Nanobody design against tRNA 2-thiouridine synthesizing protein A

Target, from Desulfonatronum: MEILTMETRTMQETHPSEWEFDEEFDGGEETCGRVIINLYTYLLPMPPGTKVLLISKDPAAHIEFPAWCRMTKNTLLDKRHPYYLIEYKPELKKE

Starting nanobody, numbered sequentially along the chain: EVQLQASGGGLVQAGGSLRLSCAASGSTSLIDYYAWYRQSPGKERELVAKSEGGIKTYADSVKGRFTISNDAAKNTVDLQMNSLKPEDTAVYYCNAGLRREFGGYRVARKVWGQGTQVTVSS

Co-folded model of the target and the binder:
């Protein structure tokens, strides 16, 4: 019976294995606008320098997330759709 | 508040075997996946094996030689390393992803264990 062969598979090329991150945020197929709002809120309590692997299957992600990073001053460290590696950099300590 | 403790490293001759073990404690019901990573001096840390939802994946460099296994009852994940080569020499780290939900989205936080040294002499 070959039932057990389903439990072992070759590593799939999803994101580069050298990417280091602290958090994963799976935006799935939701629109970038909704993902951005929730990602922003998710990151608010986190320390500066937190690295998040964002997953977004929205076809617009390859344009929208780099733009969001530029606007908010978060660093887009690398991308390979649907994966985006972002370093959280809140501008400055806030009052 | 999940803590991971890795063990089983050591010195072994090429062609030999080692079994690494990682014990999880704390809020272990949150654990979504286990993984083993390794890092050689001067190189970036790389994924070696991952176990998620019963699906096991391996780096090409270790495929067929290494086997990841987990025991949910004991909250452990092991890495059986066979046919070891000098290039497998590295510090090995176990890793767990803790599943949570945020606003209807799936999110996960990585937790790392202390590294354990594996040295394979030729």
């Amino acid at each position: 019976m070959e039932i057990l062969t389903m439990e072992t598979r070759t590593m799939q090329e999803t994101h580069p294995s050298e990417w280091e991150f602290d958090e994963e945020f799976d935006g799935g197929e939701e629109t970038c606008g909704r993902v951005i709002i929730n990602l922003y809120t998710y990151l608010l309590p986190m320390p500066p320098g937190t690295k998040v692997l964002l997953i977004s299957k929205d076809p617009a992600a390859h344009i929208e997330f780099p733009a969001w990073c530029r606007m908010t001053k978060n660093t887009l460290l690398d991308k390979r759709h649907p994966y985006y590696l972002i370093e959280y950099k809140p501008e400055l300590k806030k009052e | 508040e999940v803590q991971l403790q890795a063990s089983g490293g050591g010195l072994v001759q090429a062609g030999g075997s080692l079994r690494l073990s990682c014990a999880a404690s704390g809020s272990t019901s949150l654990i979504d996946y286990y993984a083993w990573y390794r890092q050689s001096p001067g190189k970036e840390r790389e994924l070696v094996a991952k176990s998620e939802g019963g699906i096991k994946t391996y780096a090409d460099s270790v495929k067929g030689r290494f086997t990841i296994s987990n025991d949910a009852a004991k909250n452990t994940v092991d890495l059986q390393m066979n046919s070891l080569k000098p290039e497998d020499t590295a510090v090995y780290y176990c890793n767990a992803g803790l599943r949570r939900e945020f606003g209807g989205y799936r999110v996960a936080r990585k937790v790392w264990g202390q590294g354990t040294q594996v040295t394979v002499s030729s």

All structures and binding outcomes here are computer predictions, not measurements.

Round 1. Replacing F with M at position 102, in the binder's CDR3, was predicted to weaken binding. F102 had rested against target helix residues T41 and Y42, whereas methionine reached only Y42. The narrower chain probably covered this surface less well than the ring. The starting design remained the parent sequence.

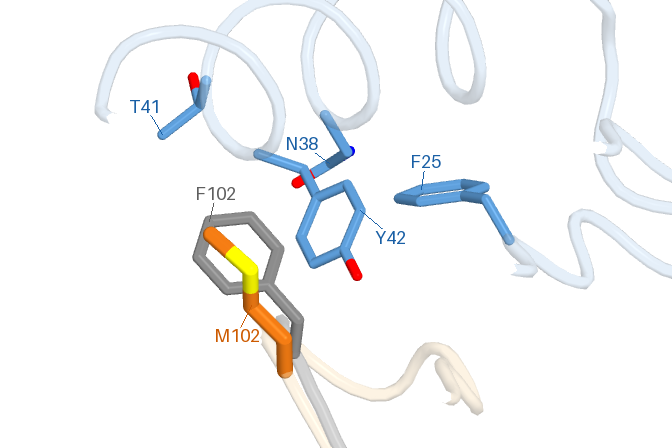
F to M at position 102 beside target F25, N38, T41 and Y42, with the old side chain gray, the new one orange and the target blue. In every panel, a dashed line is a polar contact in that particular model; a bond that most other predictions lack is treated as absent in the text.

Round 2. CDR3 received F to K at position 102, G to P at 103, Y to E at 105 and R to G at 106. The variant was predicted to bind far more weakly and was dropped. It had no reliable placement, so its contacts were unknown. Y105 had lain across target F25, G27, E30, V35 and N38, and an acid there plausibly suited neither the nonpolar groups nor E30.

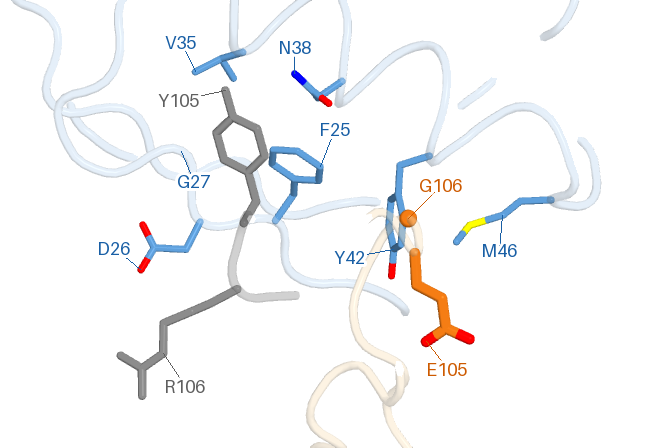
Y to E at 105 and R to G at 106, overlaid on the parent's pose near target F25, D26, V35 and N38.

Round 3. With I to T at position 55 in CDR2 and A to L at 108 in CDR3, the nanobody was predicted to bind more tightly and became the parent sequence. The pose shifted. Position 55 left target R9, and leucine kept alanine's backbone hydrogen bond to target E24 but not its packing. Binder Y33 also lost its hydrogen bond to E24. These losses did not explain the gain.

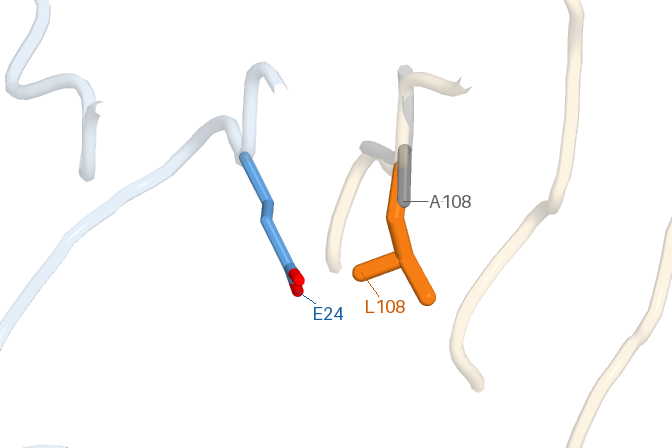
A to L at 108 beside target E24.

Round 4. F to L at position 102 and R to P at 106 gave weaker predicted binding, and neither was kept. Leucine, like methionine, touched target Y42 but missed T41. Proline preserved the backbone hydrogen bond to target D26 and lay against that residue, but lacked the charge for arginine's salt bridge to it. Either loss could have mattered.

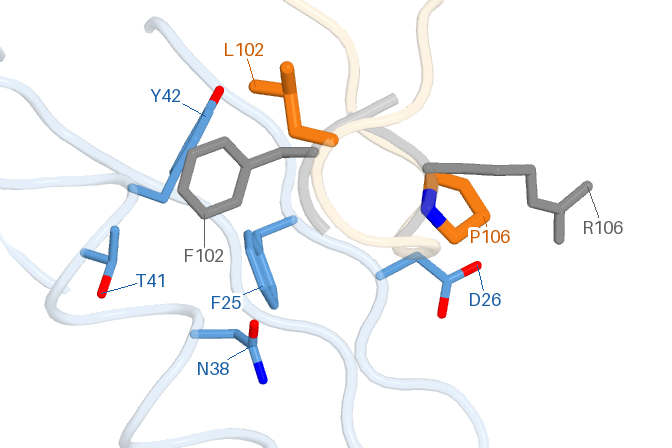
R to P at 106 and F to L at 102 near target D26, T41 and Y42.

Round 5. Y to F at position 33 in CDR1, with R to K at 106, left predicted binding about unchanged, and the parent sequence stayed. Neither ring at 33 held a lasting target contact. Lysine retained the backbone bond to target D26 without the salt bridge, and binder Y105 lost a hydrogen bond to target E30. Both lost interactions therefore seemed dispensable.

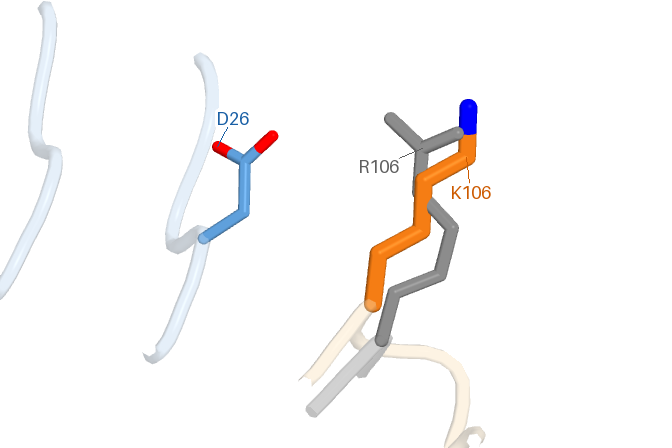
R to K at 106 beside target D26.

Round 6. The replacements were F to Y at position 102, Y to D at 105, V to S at 107 and R to T at 109. Predicted binding was far weaker, and the variant, which could not be placed with confidence, was discarded. V107 had sat against target F25 and Y42, and R109 had paired with target E23. Small polar residues at 105 and 107 probably left the aromatic patch poorly covered.

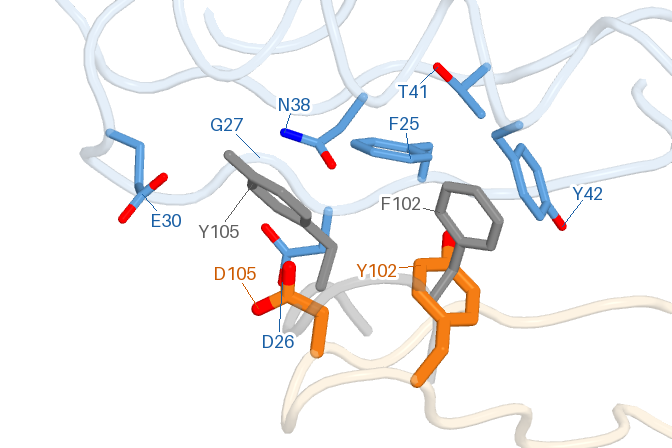
Y to D at 105 and F to Y at 102, overlaid on the parent's pose near target F25, E30, N38 and Y42.

Round 7. This round combined Y to K at position 33, K to P at 56, F to K at 102 and Q in place of K at 110. The result was predicted to bind more tightly and became the parent sequence. In a shifted pose, K33 formed a salt bridge with target E24. K102 laid its chain along target N38 and Y42 and hydrogen-bonded to T41, which phenylalanine could only touch. Q110 kept the backbone bond to target D22 and added packing there, while P56 stayed clear of the target. Binder L47 and K50 gained hydrogen bonds to target S17 and T14, respectively. No single replacement could be credited.

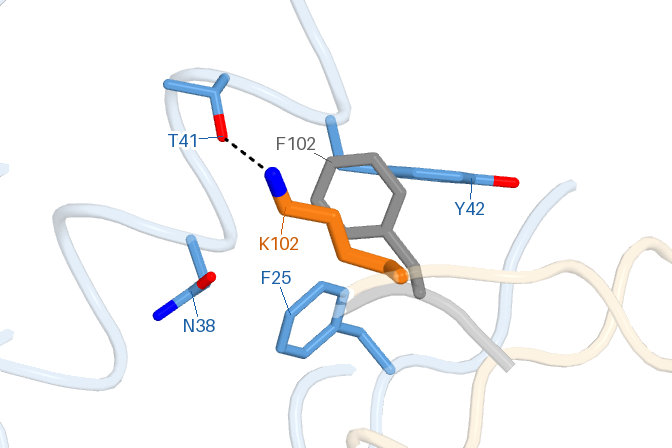
F to K at 102 near target F25, N38, T41 and Y42.

Round 8. V to E at position 107 was predicted to make binding far weaker and was not kept. No dependable pose emerged. A carboxylate was probably a poor match for valine's place against target F25 and Y42, close to the acidic E23 and E24.

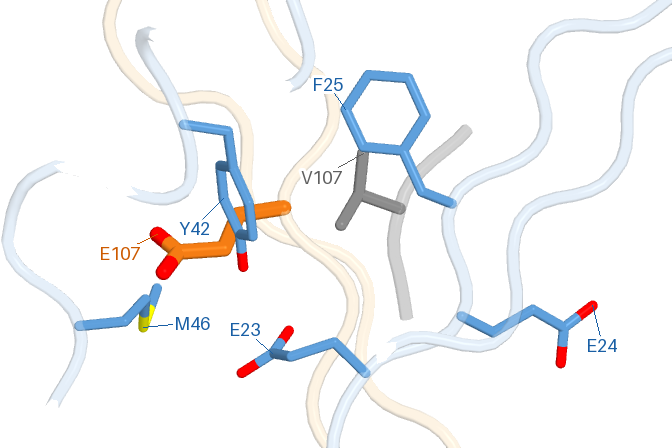
V to E at 107, overlaid on the parent's pose near target E23, E24, F25 and Y42.

Round 9. After T to I at position 55, restoring the starting residue, the nanobody was predicted to bind more tightly and was carried forward. Threonine had only grazed target Q12, whereas isoleucine nestled against T8 and R9. Binder P56 gained a backbone hydrogen bond to R9, T57 settled against R9, and K50 against target T14. The larger nonpolar side chain apparently helped seat CDR2 on this target loop.

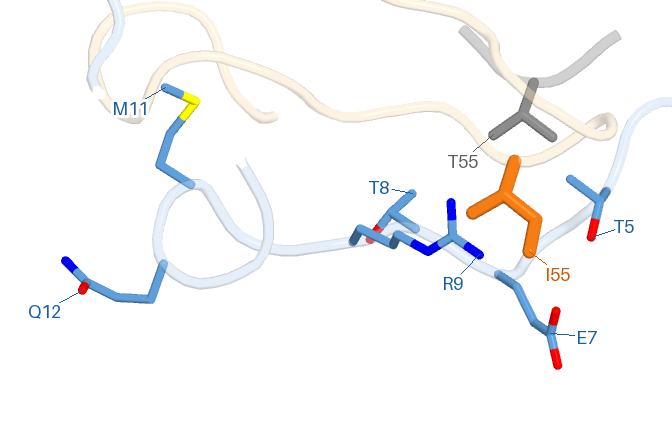
T to I at 55 near target T8, R9 and Q12.

Round 10. Changing V to L at position 107 made predicted binding weaker, so valine stayed. Leucine still touched target F25 and Y42, but binder K102 lost contact with F25. A new hydrogen bond between binder E52 and target R9 did not compensate. The extra bulk may have disturbed a close fit.

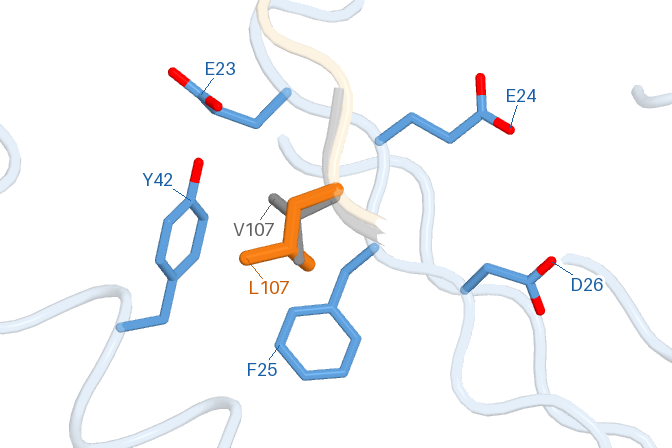
V to L at 107 near target F25 and Y42.

Round 11. With V to T at position 107, the design was predicted to bind more weakly and was set aside. Threonine also met target F25 and Y42, and binder K102 again left F25, while binder R100 gained a salt bridge to target E23. Since threonine has nearly valine's shape, the site seemed to need nonpolar character as well as the proper size.

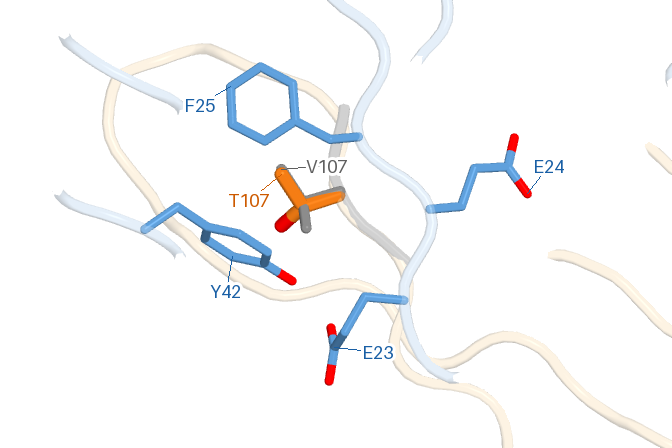
V to T at 107 near target F25 and Y42.

Round 12. E to D at position 52, I to L at 55, Y to P at 105 and R to Y at 109 produced far weaker predicted binding, and all were dropped. The pose was too uncertain to read. Proline may have bent CDR3 while removing Y105's broad contact and its hydrogen bond to target N38. Aspartate also preserved a negative charge at 52, which had lain near target E24.

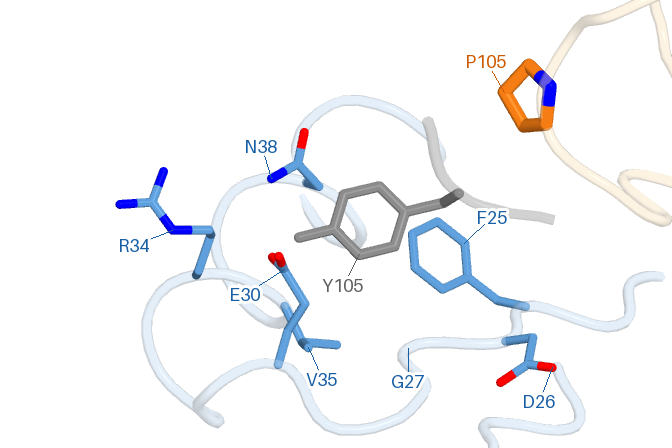
Y to P at 105, overlaid on the parent's pose near target F25, E30, V35 and N38.

Round 13. A variant with T to S at position 57 in CDR2 and R to S at 100 in CDR3 was predicted to bind far more weakly and was not retained. T57 had fitted among target R9, M11 and T14, but serine merely brushed T10. Binder R45, K50 and I55 lost contacts too. Position 100 only skimmed target Y42 in either form, so the missing methyl at 57 was the more visible suspect, though lost charge could have contributed.

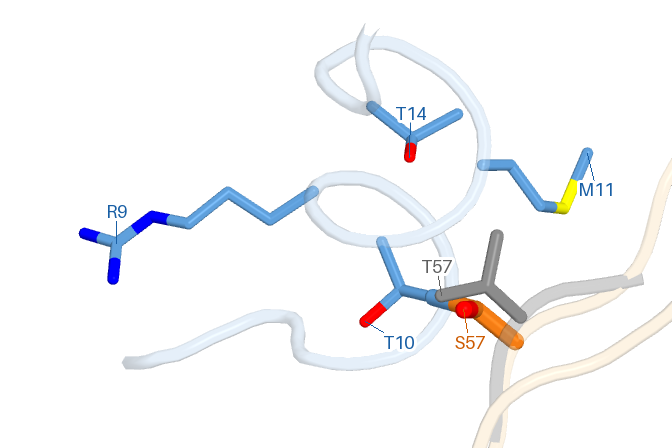
T to S at 57 near target R9, T10, M11 and T14.

Round 14. I to D at position 55 and L to T at 108 made predicted binding far weaker, leaving the parent sequence in place. Aspartate abandoned target T8 and R9, despite R9's opposite charge, and binder P56 and T57 let go of R9 as well. Threonine kept the backbone bond to target E24 but lost the packing that leucine made in the parent's pose. Both sites probably suffered from reduced nonpolar surface.

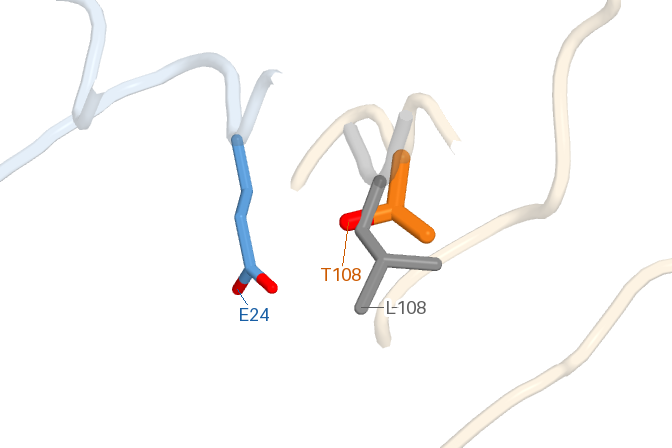
L to T at 108 beside target E24.

Round 15. Y to L at position 58 in CDR2 and Y to L at 105 were predicted to leave binding much the same, and were not adopted. L58 only lightly met target T8, R9 and M11, where tyrosine had rested on T8. L105 still covered target F25, V35 and N38, but gave up G27, E30 and the hydrogen bond to N38. Nonpolar coverage appeared to be the main job at 105, although a new hydrogen bond from binder R100 to target Y42 may have offset a loss.

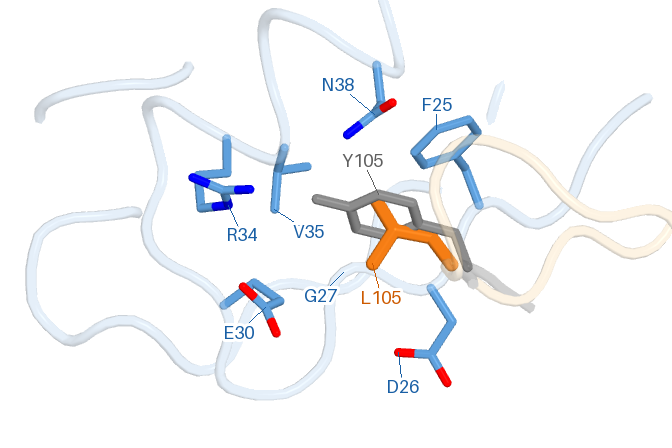
Y to L at 105 near target F25, G27, E30, V35 and N38.

Round 16. On its own, Y to L at position 58 made little difference to predicted binding, and tyrosine stayed. Both position 58 and binder I55 lost contact with target T8, suggesting that T8 contributed little. By comparison with round 15, leucine at 105 also looked roughly neutral.

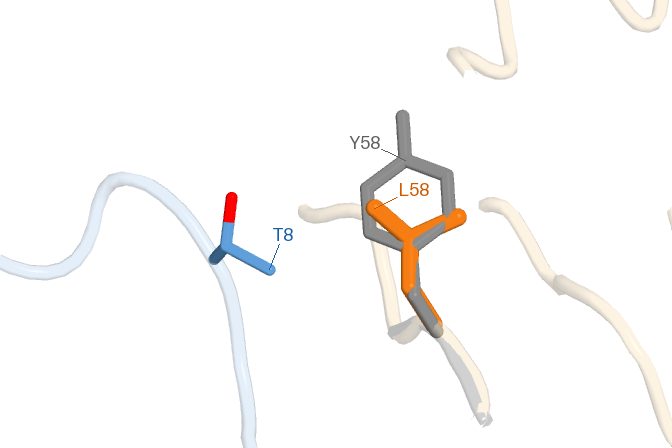
Y to L at 58 beside target T8.

Round 17. The variant carried I to D at position 55, Y to I at 105, L to R at 108 and R to L at 109. It was predicted to bind far more weakly, lacked a trustworthy pose and was dropped. Charges had displaced the nonpolar side chains facing target R9 and E24, and R109 was no longer there to meet target E23. The individual effects could not be separated.

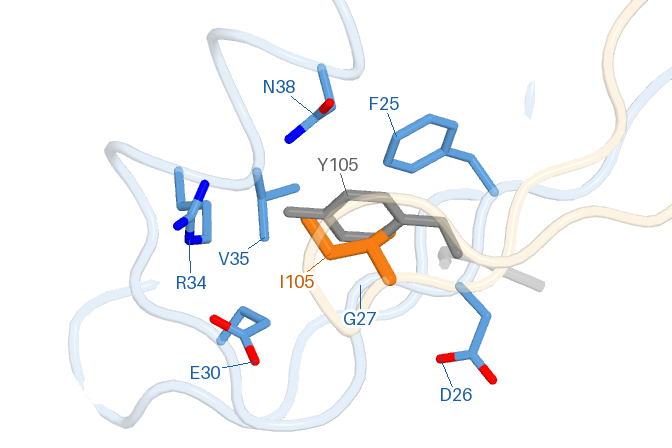
Y to I at 105, overlaid on the parent's pose near target F25, V35 and N38.

Round 18. G to S at position 54, P to I at 56, T to S at 57 and V to Q at 107 yielded weaker predicted binding and were not kept. CDR2 formed new hydrogen bonds, from S54 to target T10, I56 to T10 and Q12, and S57 to Q12. However, binder I55 and S57 no longer touched target R9. Q107 remained against target F25 and Y42, bringing a polar amide to those rings. The added bonds apparently did not make up for the other changes.

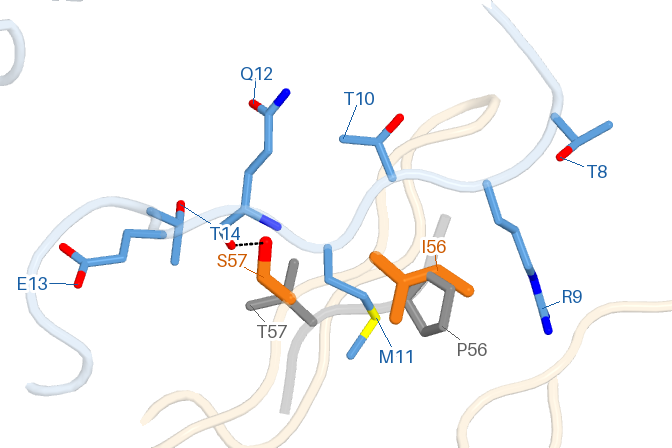
P to I at 56 and T to S at 57 near target R9, T10, Q12 and T14.

Round 19. With L to N at position 108, the nanobody was predicted to bind far more weakly, and leucine was retained. Asparagine kept both the backbone bond and the packing with target E24, so local contacts did not explain the drop. Elsewhere, binder K50 stopped packing against target T14, and binder K102 against target F25. Leucine may have helped hold the binder's loops in position.

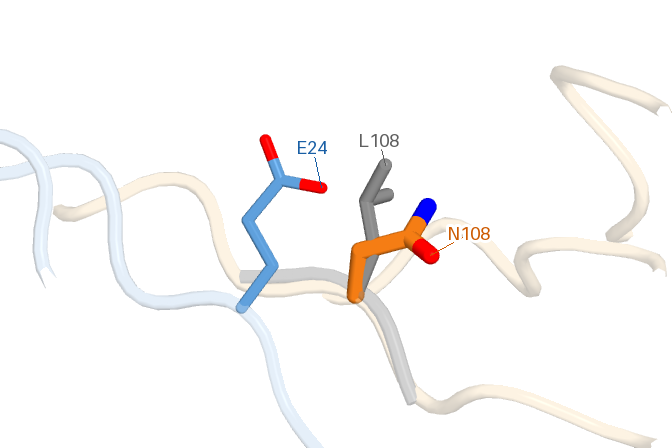
L to N at 108 beside target E24.

The best design came from round 9 and was predicted to bind far more tightly than the start, with a confidently modelled interface. It carried K33, P56, K102, L108 and Q110.

Final sequence: EVQLQASGGGLVQAGGSLRLSCAASGSTSLIDKYAWYRQSPGKERELVAKSEGGIPTYADSVKGRFTISNDAAKNTVDLQMNSLKPEDTAVYYCNAGLRREKGGYRVLRQVWGQGTQVTVSS

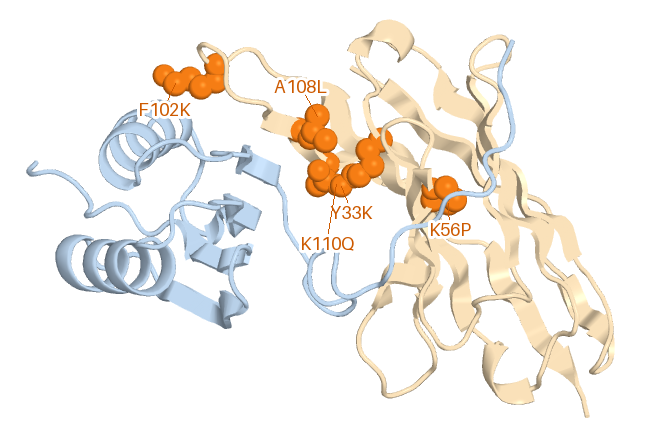
The final complex, with the target pale blue, the binder pale orange and side chains that differ from the start as orange spheres.

The predictions favored a CDR3 running along the target's acidic strand, with backbone hydrogen bonds from binder positions 106, 108 and 110 to target D26, E24 and D22. Its side chains worked best with compact, nonpolar valine at 107 against target F25 and Y42, leucine at 108, and tyrosine or leucine at 105 over target F25, V35 and N38. Lysines at 33, pairing with target E24, and at 102, reaching target T41, suited the site but were only introduced alongside other replacements. In CDR2, the predictions favored isoleucine at 55 against target R9 and, less certainly, threonine at 57 among target R9, M11 and T14, while 58 tolerated leucine. They argued against polar, acidic or bulkier residues at 107, small polar residues at 55 and 108, and methionine in place of phenylalanine at 102. Acids or proline at 105 appeared only in combinations predicted to bind far more weakly.